# Fitting a minibinder to ribonuclease H

A tryptophan on a helix of bacterial ribonuclease H, the enzyme that cuts RNA in RNA–DNA hybrids, marks the site for this 81-residue minibinder. All structures and binding effects here are computed, and none has been tested experimentally.

Target: MIEAFTDGACAGNPGPGGWGVLIIDGEARTEIYGGDSATTNNRMELTAAIEALRATSGPLRLYTDSQYVKNGITAWIKGWKRNGWRTADRKPVKNQDLWVTLDEAIVGRSVDWRWVKGHNGHPENERADALARAGLASIAA

Starting binder: MKAVEEFLKLVEELIKKLNEEEKKEAEKFKKEFEKSVEEYKKKYKKEGKEEDLEFDLMGGGSPNMPDWYEGLNILEELARR

Predicted starting complex, target first:
Amino acid sequence: MIEAFTDGACAGNPGPGGWGVLIIDGEARTEIYGGDSATTNNRMELTAAIEALRATSGPLRLYTDSQYVKNGITAWIKGWKRNGWRTADRKPVKNQDLWVTLDEAIVGRSVDWRWVKGHNGHPENERADALARAGLASIAA
Amino acid sequence: MKAVEEFLKLVEELIKKLNEEEKKEAEKFKKEFEKSVEEYKKKYKKEGKEEDLEFDLMGGGSPNMPDWYEGLNILEELARR
């Protein structure tokens, strides 16, 4: 099972941000990250998940500490899709562009979502955080 | 209202880790969230849309809606130091 550890970081709300992914495939370790000059933390968390899926194929165990991503995947996304990506109050779904992208990236994949507490001492989660901050630093510099 | 309860529990836990000035701002944030929950309860009950309340309040809000999870992210960062 391929494992991906993801995290997002943002210097403001909105502001410069970064995302990071640590991919473990057996003994192979792949690190990817990137930045965005004007974004939010929630958008970077979504982007990290999307990039983890894009960088892998087949079954994936995907770790995130984002309550926003957790609740979107587990509770909201079905309703959004049924409603044509509008709220019940007929307003645009916030971050729809990334949610649609994430939903499409999941199609045909077996994704084992692992909801973790941030900063719980796990080296892989700490590395994903460091990669997100590297992405942020690359833009803020 | 499971997501609302989880959100409030997380905010309360984070507040315990903040300094006094940060606690004051975080308590204000919490009160604003609680007030919005009550406003949504009244609106959605009146319109017969109670099942959509949490969906619209937490995840699918209009462009003018406060981004509660971005506020939570700020609290999490402060608690890290």

Each mutant is made from the incumbent, the best binder so far.

## The central helices and helix 4

True or false: Y44S with G59W costs the binder some binding.

Result: True, predicted binding falls sharply. Binder Y44 in helix 2 originally grazes target D89, and G59 in helix 3 grazes target W76 and W80. The mutant cannot be placed reliably. A bulky ring replacing glycine may crowd those tryptophans, but either edit could be responsible.

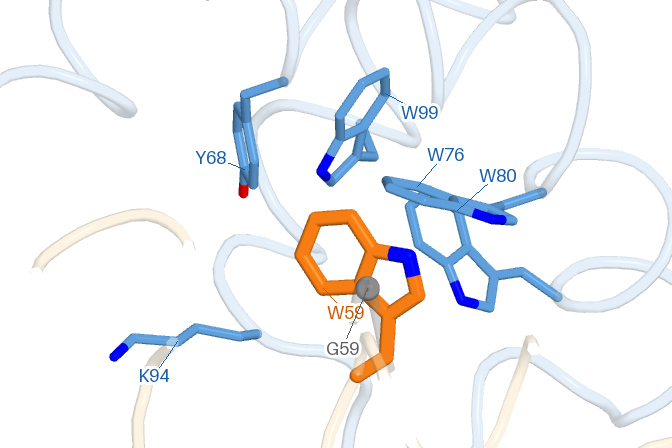
G59W near target Y68, W76, W80, K94 and W99, with the old residue gray, the new orange and the target blue. In every panel, a dashed line is a polar contact in that particular model; the description keeps to bonds found in a majority of the models.

Y69T: good idea or bad idea for binding?

Result: Bad idea; predicted binding drops. Binder Y69 in helix 4 rests against target Q67, Y68 and W76 and hydrogen-bonds to N71. Threonine, which yields no dependable complex, is probably too short for both jobs.

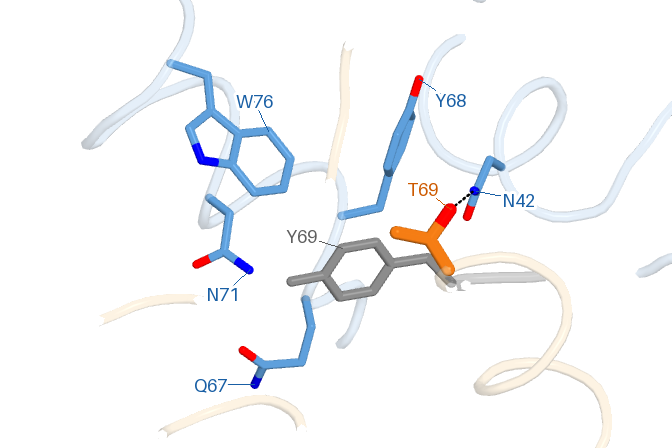
Y69T among target Q67, Y68, N71 and W76.

Does E70R with R80Q make the binder bind better?

Result: No, it is predicted to bind far worse. In helix 4, binder E70 hydrogen-bonds to target T40, N41 and N42, while R80 bonds to target H119 and pairs with D129. The mutant's position is uncertain. Arginine likely cannot replace a hydrogen-bond acceptor, though losing R80's charge may also matter.

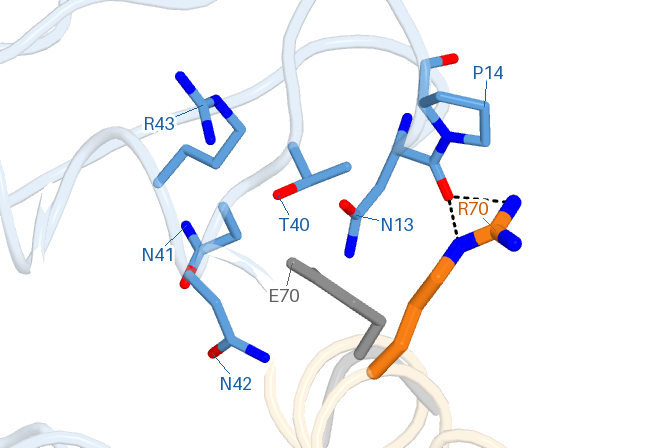
E70R beside target N13 and T40 through R43.

After K43M and E77M, does the binder hold the target more or less avidly?

Result: Less avidly, the prediction suggests. Binder K43 in helix 2 and E77 in helix 4 form salt bridges with target D89 and R133, respectively. Uncharged methionine can form neither, which may explain why no convincing arrangement emerges.

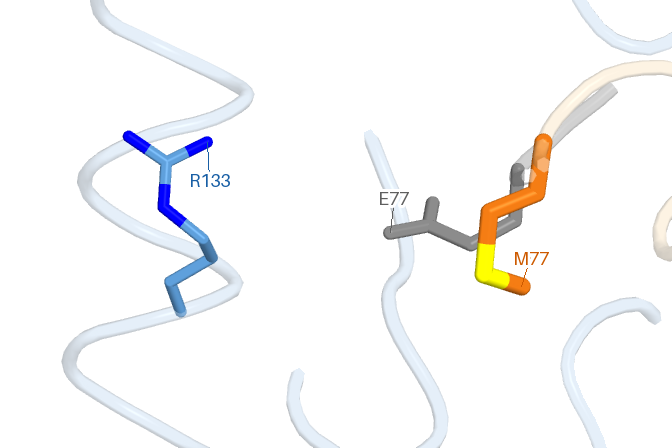
E77M opposite target R133.

Should F55E be considered a downgrade from the incumbent?

Result: No, it is predicted to be a lateral move, and is not kept. Binder F55 in helix 3 lies against target W76, G79 and W80. Glutamate retains only W76, and binder E70 loses touch with target N13. The ring apparently offers little net benefit.

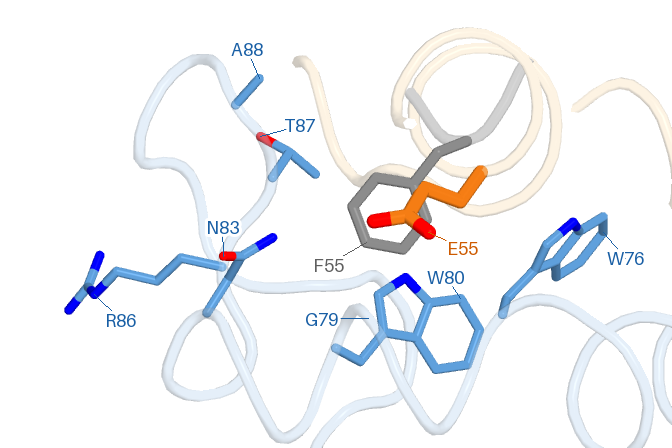
F55E facing target W76, G79 and W80.

True or false: Y69W weakens binding.

Result: True, some predicted binding is lost. Tyrosine's fit against target Q67, Y68 and W76 gives way to an unresolved complex. Since threonine also suffers, this spot seems to favor tyrosine's size and its hydrogen bond to target N71.

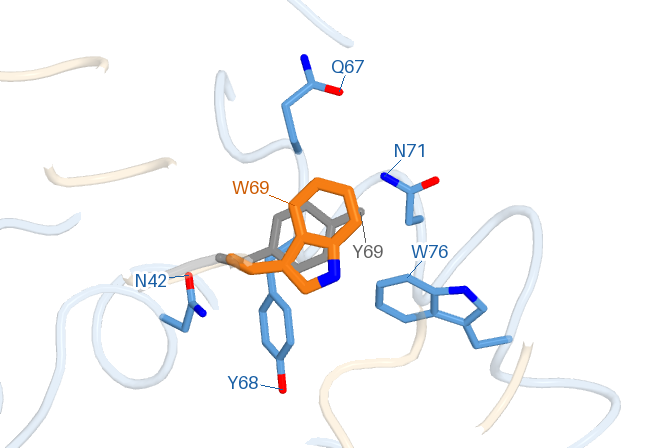
Y69W among target Q67, Y68, N71 and W76.

Is E70N a good or bad idea for binding?

Result: Bad; predicted binding plunges. Binder E70 nestles against target N13 and T40 through N42, bonding to the backbone of N41 and N42. Asparagine gives no reliable placement, perhaps because it lacks both the reach and the charge that suit backbone NH groups.

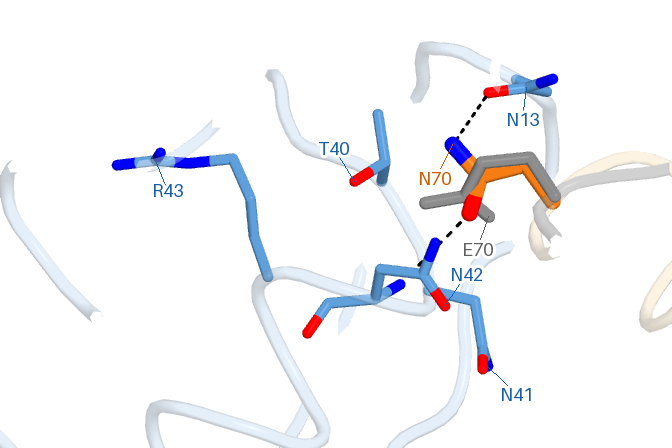
E70N beside target N13, T40, N41 and N42.

## The target's long loop and asparagine pair

Does D52Y with G61N improve binding?

Result: Yes, predicted binding goes up, and this mutant becomes the incumbent. In helix 3, binder D52 meets only target A88, whereas tyrosine spreads across N83, T87 and A88. In the binder's loop, N61 leans on target K94, which glycine only brushed. Binder Y44 also gains contact with target A88, and E54 hydrogen-bonds to target W76. Broader coverage plausibly helps, but neither edit can claim it alone.

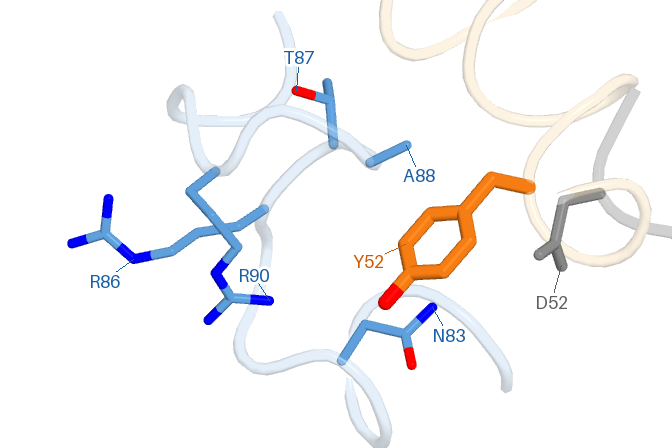
D52Y near target N83, T87 and A88.

After E70T, is binding more or less avid?

Result: Less avid, in the model. Threonine touches target N13 but forfeits the hydrogen bonds to T40, N41 and N42, again suggesting inadequate reach. Binder D67 loses its salt bridge to target K94, and N73 its bond to target N42. New bonds from binder G60 and N61 to target K94 apparently do not compensate.

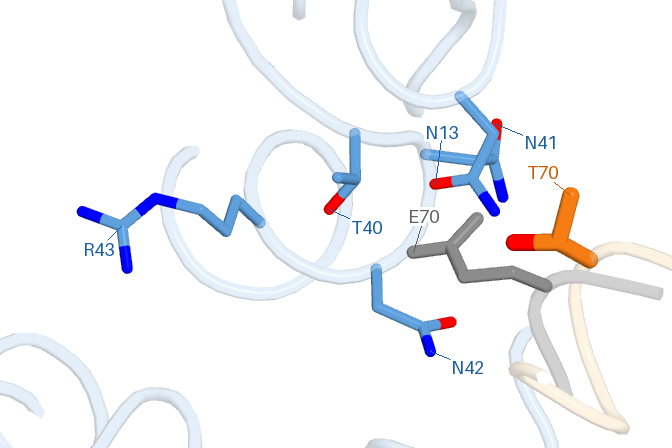
E70T beside target N13, T40, N41 and N42.

Should we count D67L as a downgrade?

Result: Yes, a large predicted downgrade. Binder loop residue D67 hydrogen-bonds to target N42 and forms a salt bridge with K94. Leucine can do neither, which probably explains why the binder finds no trustworthy seat.

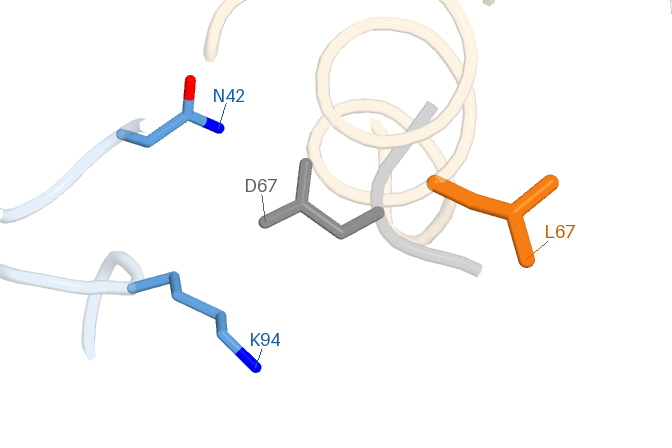
D67L near target N42 and K94.

True or false: K49L with N73L sacrifices some binding.

Result: True, predicted binding declines. In helix 3, L49 only skims target A88, where lysine made firmer contact. In helix 4, L73 still touches target N41 but loses asparagine's hydrogen bonds to N41 and N42. Binder E70 also loses contacts with target N42, and D67 its salt bridge, so disturbance of neighboring polar groups may contribute.

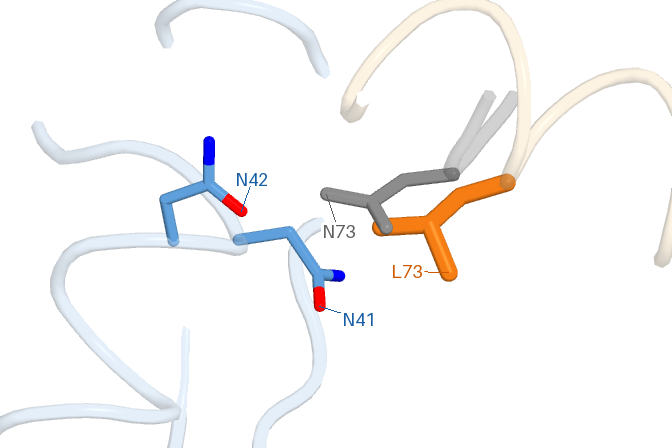
N73L against target N41 and N42.

A3L with Y52S: good idea or bad?

Result: Bad; expected affinity falls. Serine gives up tyrosine's hold on target N83, T87 and A88, while L3 in helix 1, like alanine, hardly reaches the target. The contacts gained earlier by binder Y44 and E54 vanish too. Lost coverage may outweigh new hydrogen bonds to target T87 and D89, though the edits are not separated.

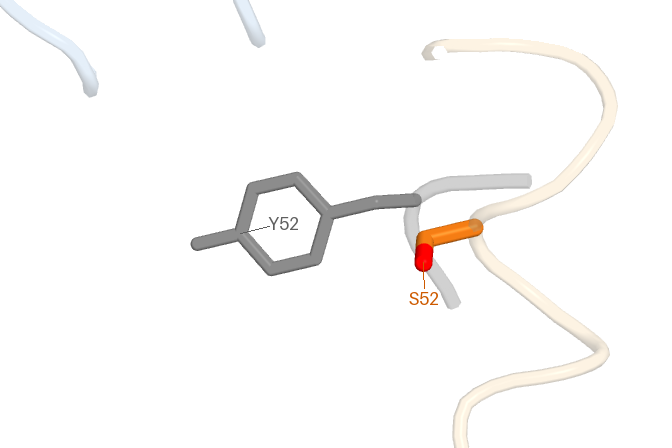
Y52S, with the old binder overlaid on the new pose and no target residue near enough to draw.

Does D67Y make the binder bind better?

Result: No, it is predicted to bind much worse, with no clear docking position. Aspartate links target N42 and K94. With both tyrosine and leucine failing, a compact negative group seems to be what suits this spot.

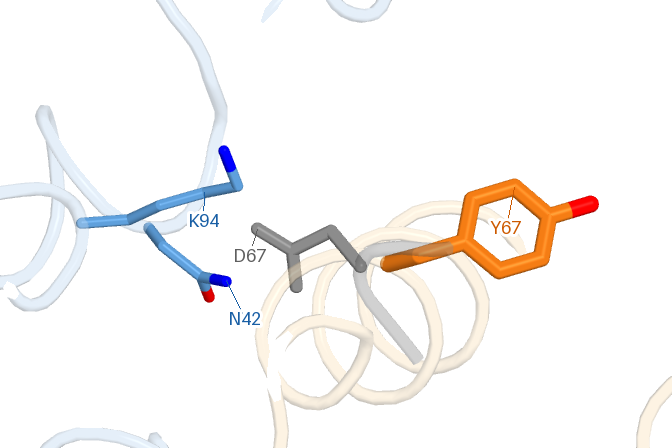
D67Y near target N42 and K94.

After N73S, does the binder hold on more or less avidly?

Result: Apparently neither; predicted binding looks unchanged, and the incumbent stays. Serine touches target N41 without asparagine's hydrogen bonds to N41 and N42. Those bonds thus seem dispensable, and their loss alone is unlikely to explain the K49L and N73L setback.

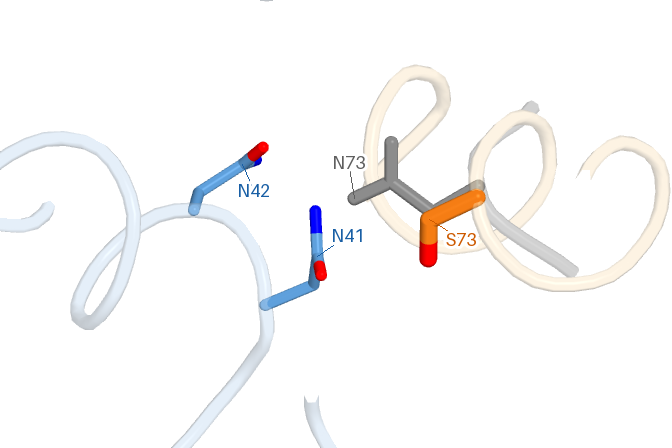
N73S against target N41 and N42.

Is N61W with E70Q a downgrade from the incumbent?

Result: No, it is modelled as essentially level, and is not adopted. Binder Q70 keeps contact with target N13 and a bond to the N41 backbone, but loses T40 and N42. Binder W61 trades target K94 for T87 and K91. Glutamine's length may preserve enough of glutamate's role, or tryptophan may offset a loss.

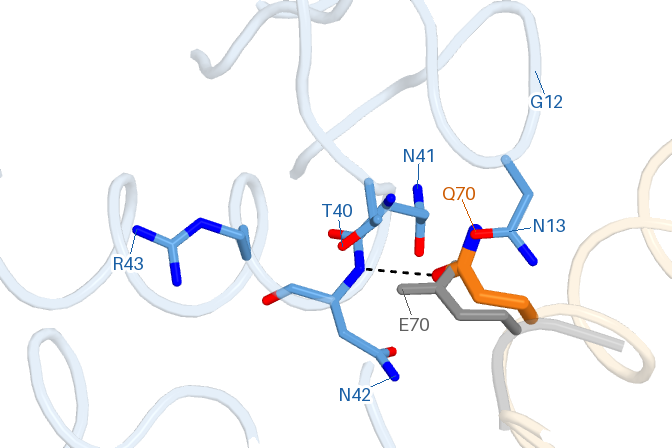
E70Q beside target N13, T40, N41 and N42.

## Helices 3 and 1 around the target's tryptophans

True or false: F55A costs some binding.

Result: False; predicted binding rises greatly, making this the incumbent. Alanine still meets target W76 and W80, dropping only G79. The contacts do not explain the gain. Perhaps a small nonpolar group sits more comfortably here than bulky phenylalanine or charged glutamate.

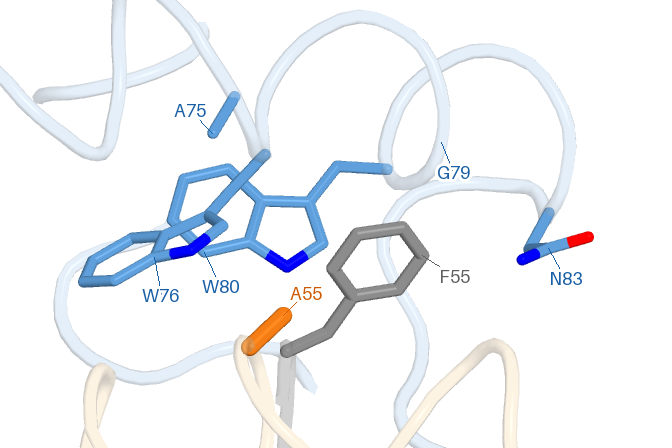
F55A facing target W76, G79 and W80.

Y52Q with G59I: a good or bad idea for binding?

Result: Bad; computed affinity drops. Binder Q52 retains target A88 but loses N83 and T87. I59 presses against target Y68, W76, W80 and W99, where glycine made only glancing contact. Either lost loop coverage or crowding could be responsible, so added contacts need not mean improvement.

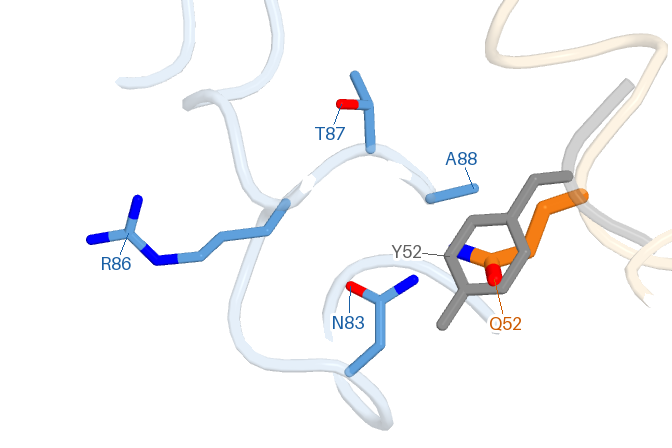
Y52Q near target N83, T87 and A88.

Should L10S with I15K be considered a downgrade?

Result: No, it is a predicted upgrade, and both helix 1 edits are kept. Leucine merely rests on target Q67, whereas serine hydrogen-bonds to it. Binder position 15 makes no lasting target contact before or after. Binder E6 gains contact with target Q67, and G60 and D67 with target K94. A polar partner plausibly suits glutamine, although I15K could contribute indirectly.

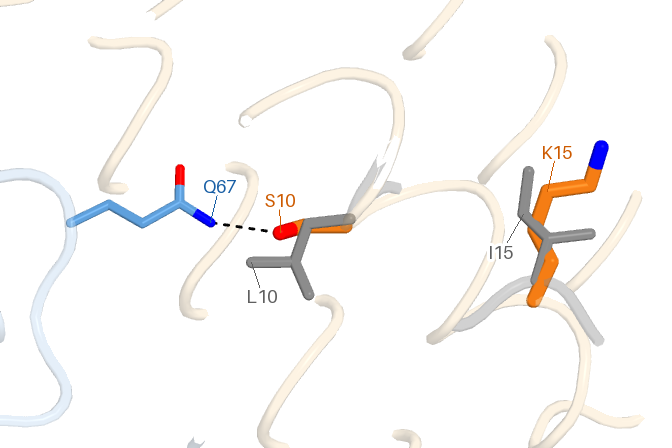
L10S and I15K, with target Q67.

## The whole interface

The best design carries L10S, I15K, D52Y, F55A and G61N, and is predicted to bind far better than the starting binder.

Final binder: MKAVEEFLKSVEELKKKLNEEEKKEAEKFKKEFEKSVEEYKKKYKKEGKEEYLEADLMGGNSPNMPDWYEGLNILEELARR

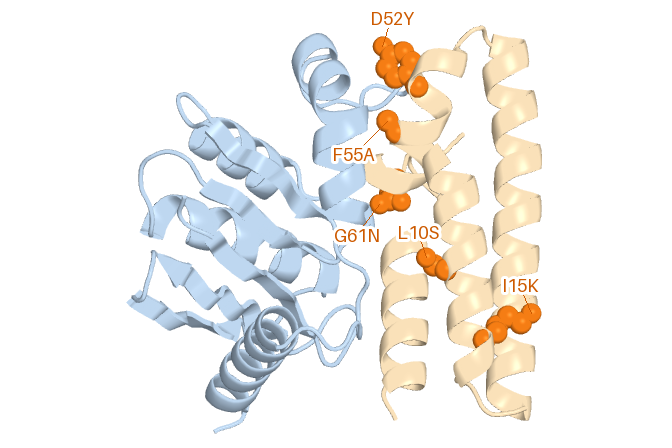
The final complex, with the target pale blue, the binder pale orange and side chains changed from the start as orange spheres.

The predictions favor three binder anchors: aspartate at 67 beside target K94, tyrosine at 69 against target Q67, Y68, N71 and W76, and glutamate at 70 reaching target T40 through N42. They also favor alanine at 55 facing target W76. Paired edits lend less certain support to tyrosine at 52, asparagine at 61, serine at 10, and charged partners for target D89, D129 and R133.

They discourage shortening binder residue 70, resizing 69, or placing bulky neutral groups at 67. More tentatively, they favor keeping glycine at 59 and a small polar side chain at 73.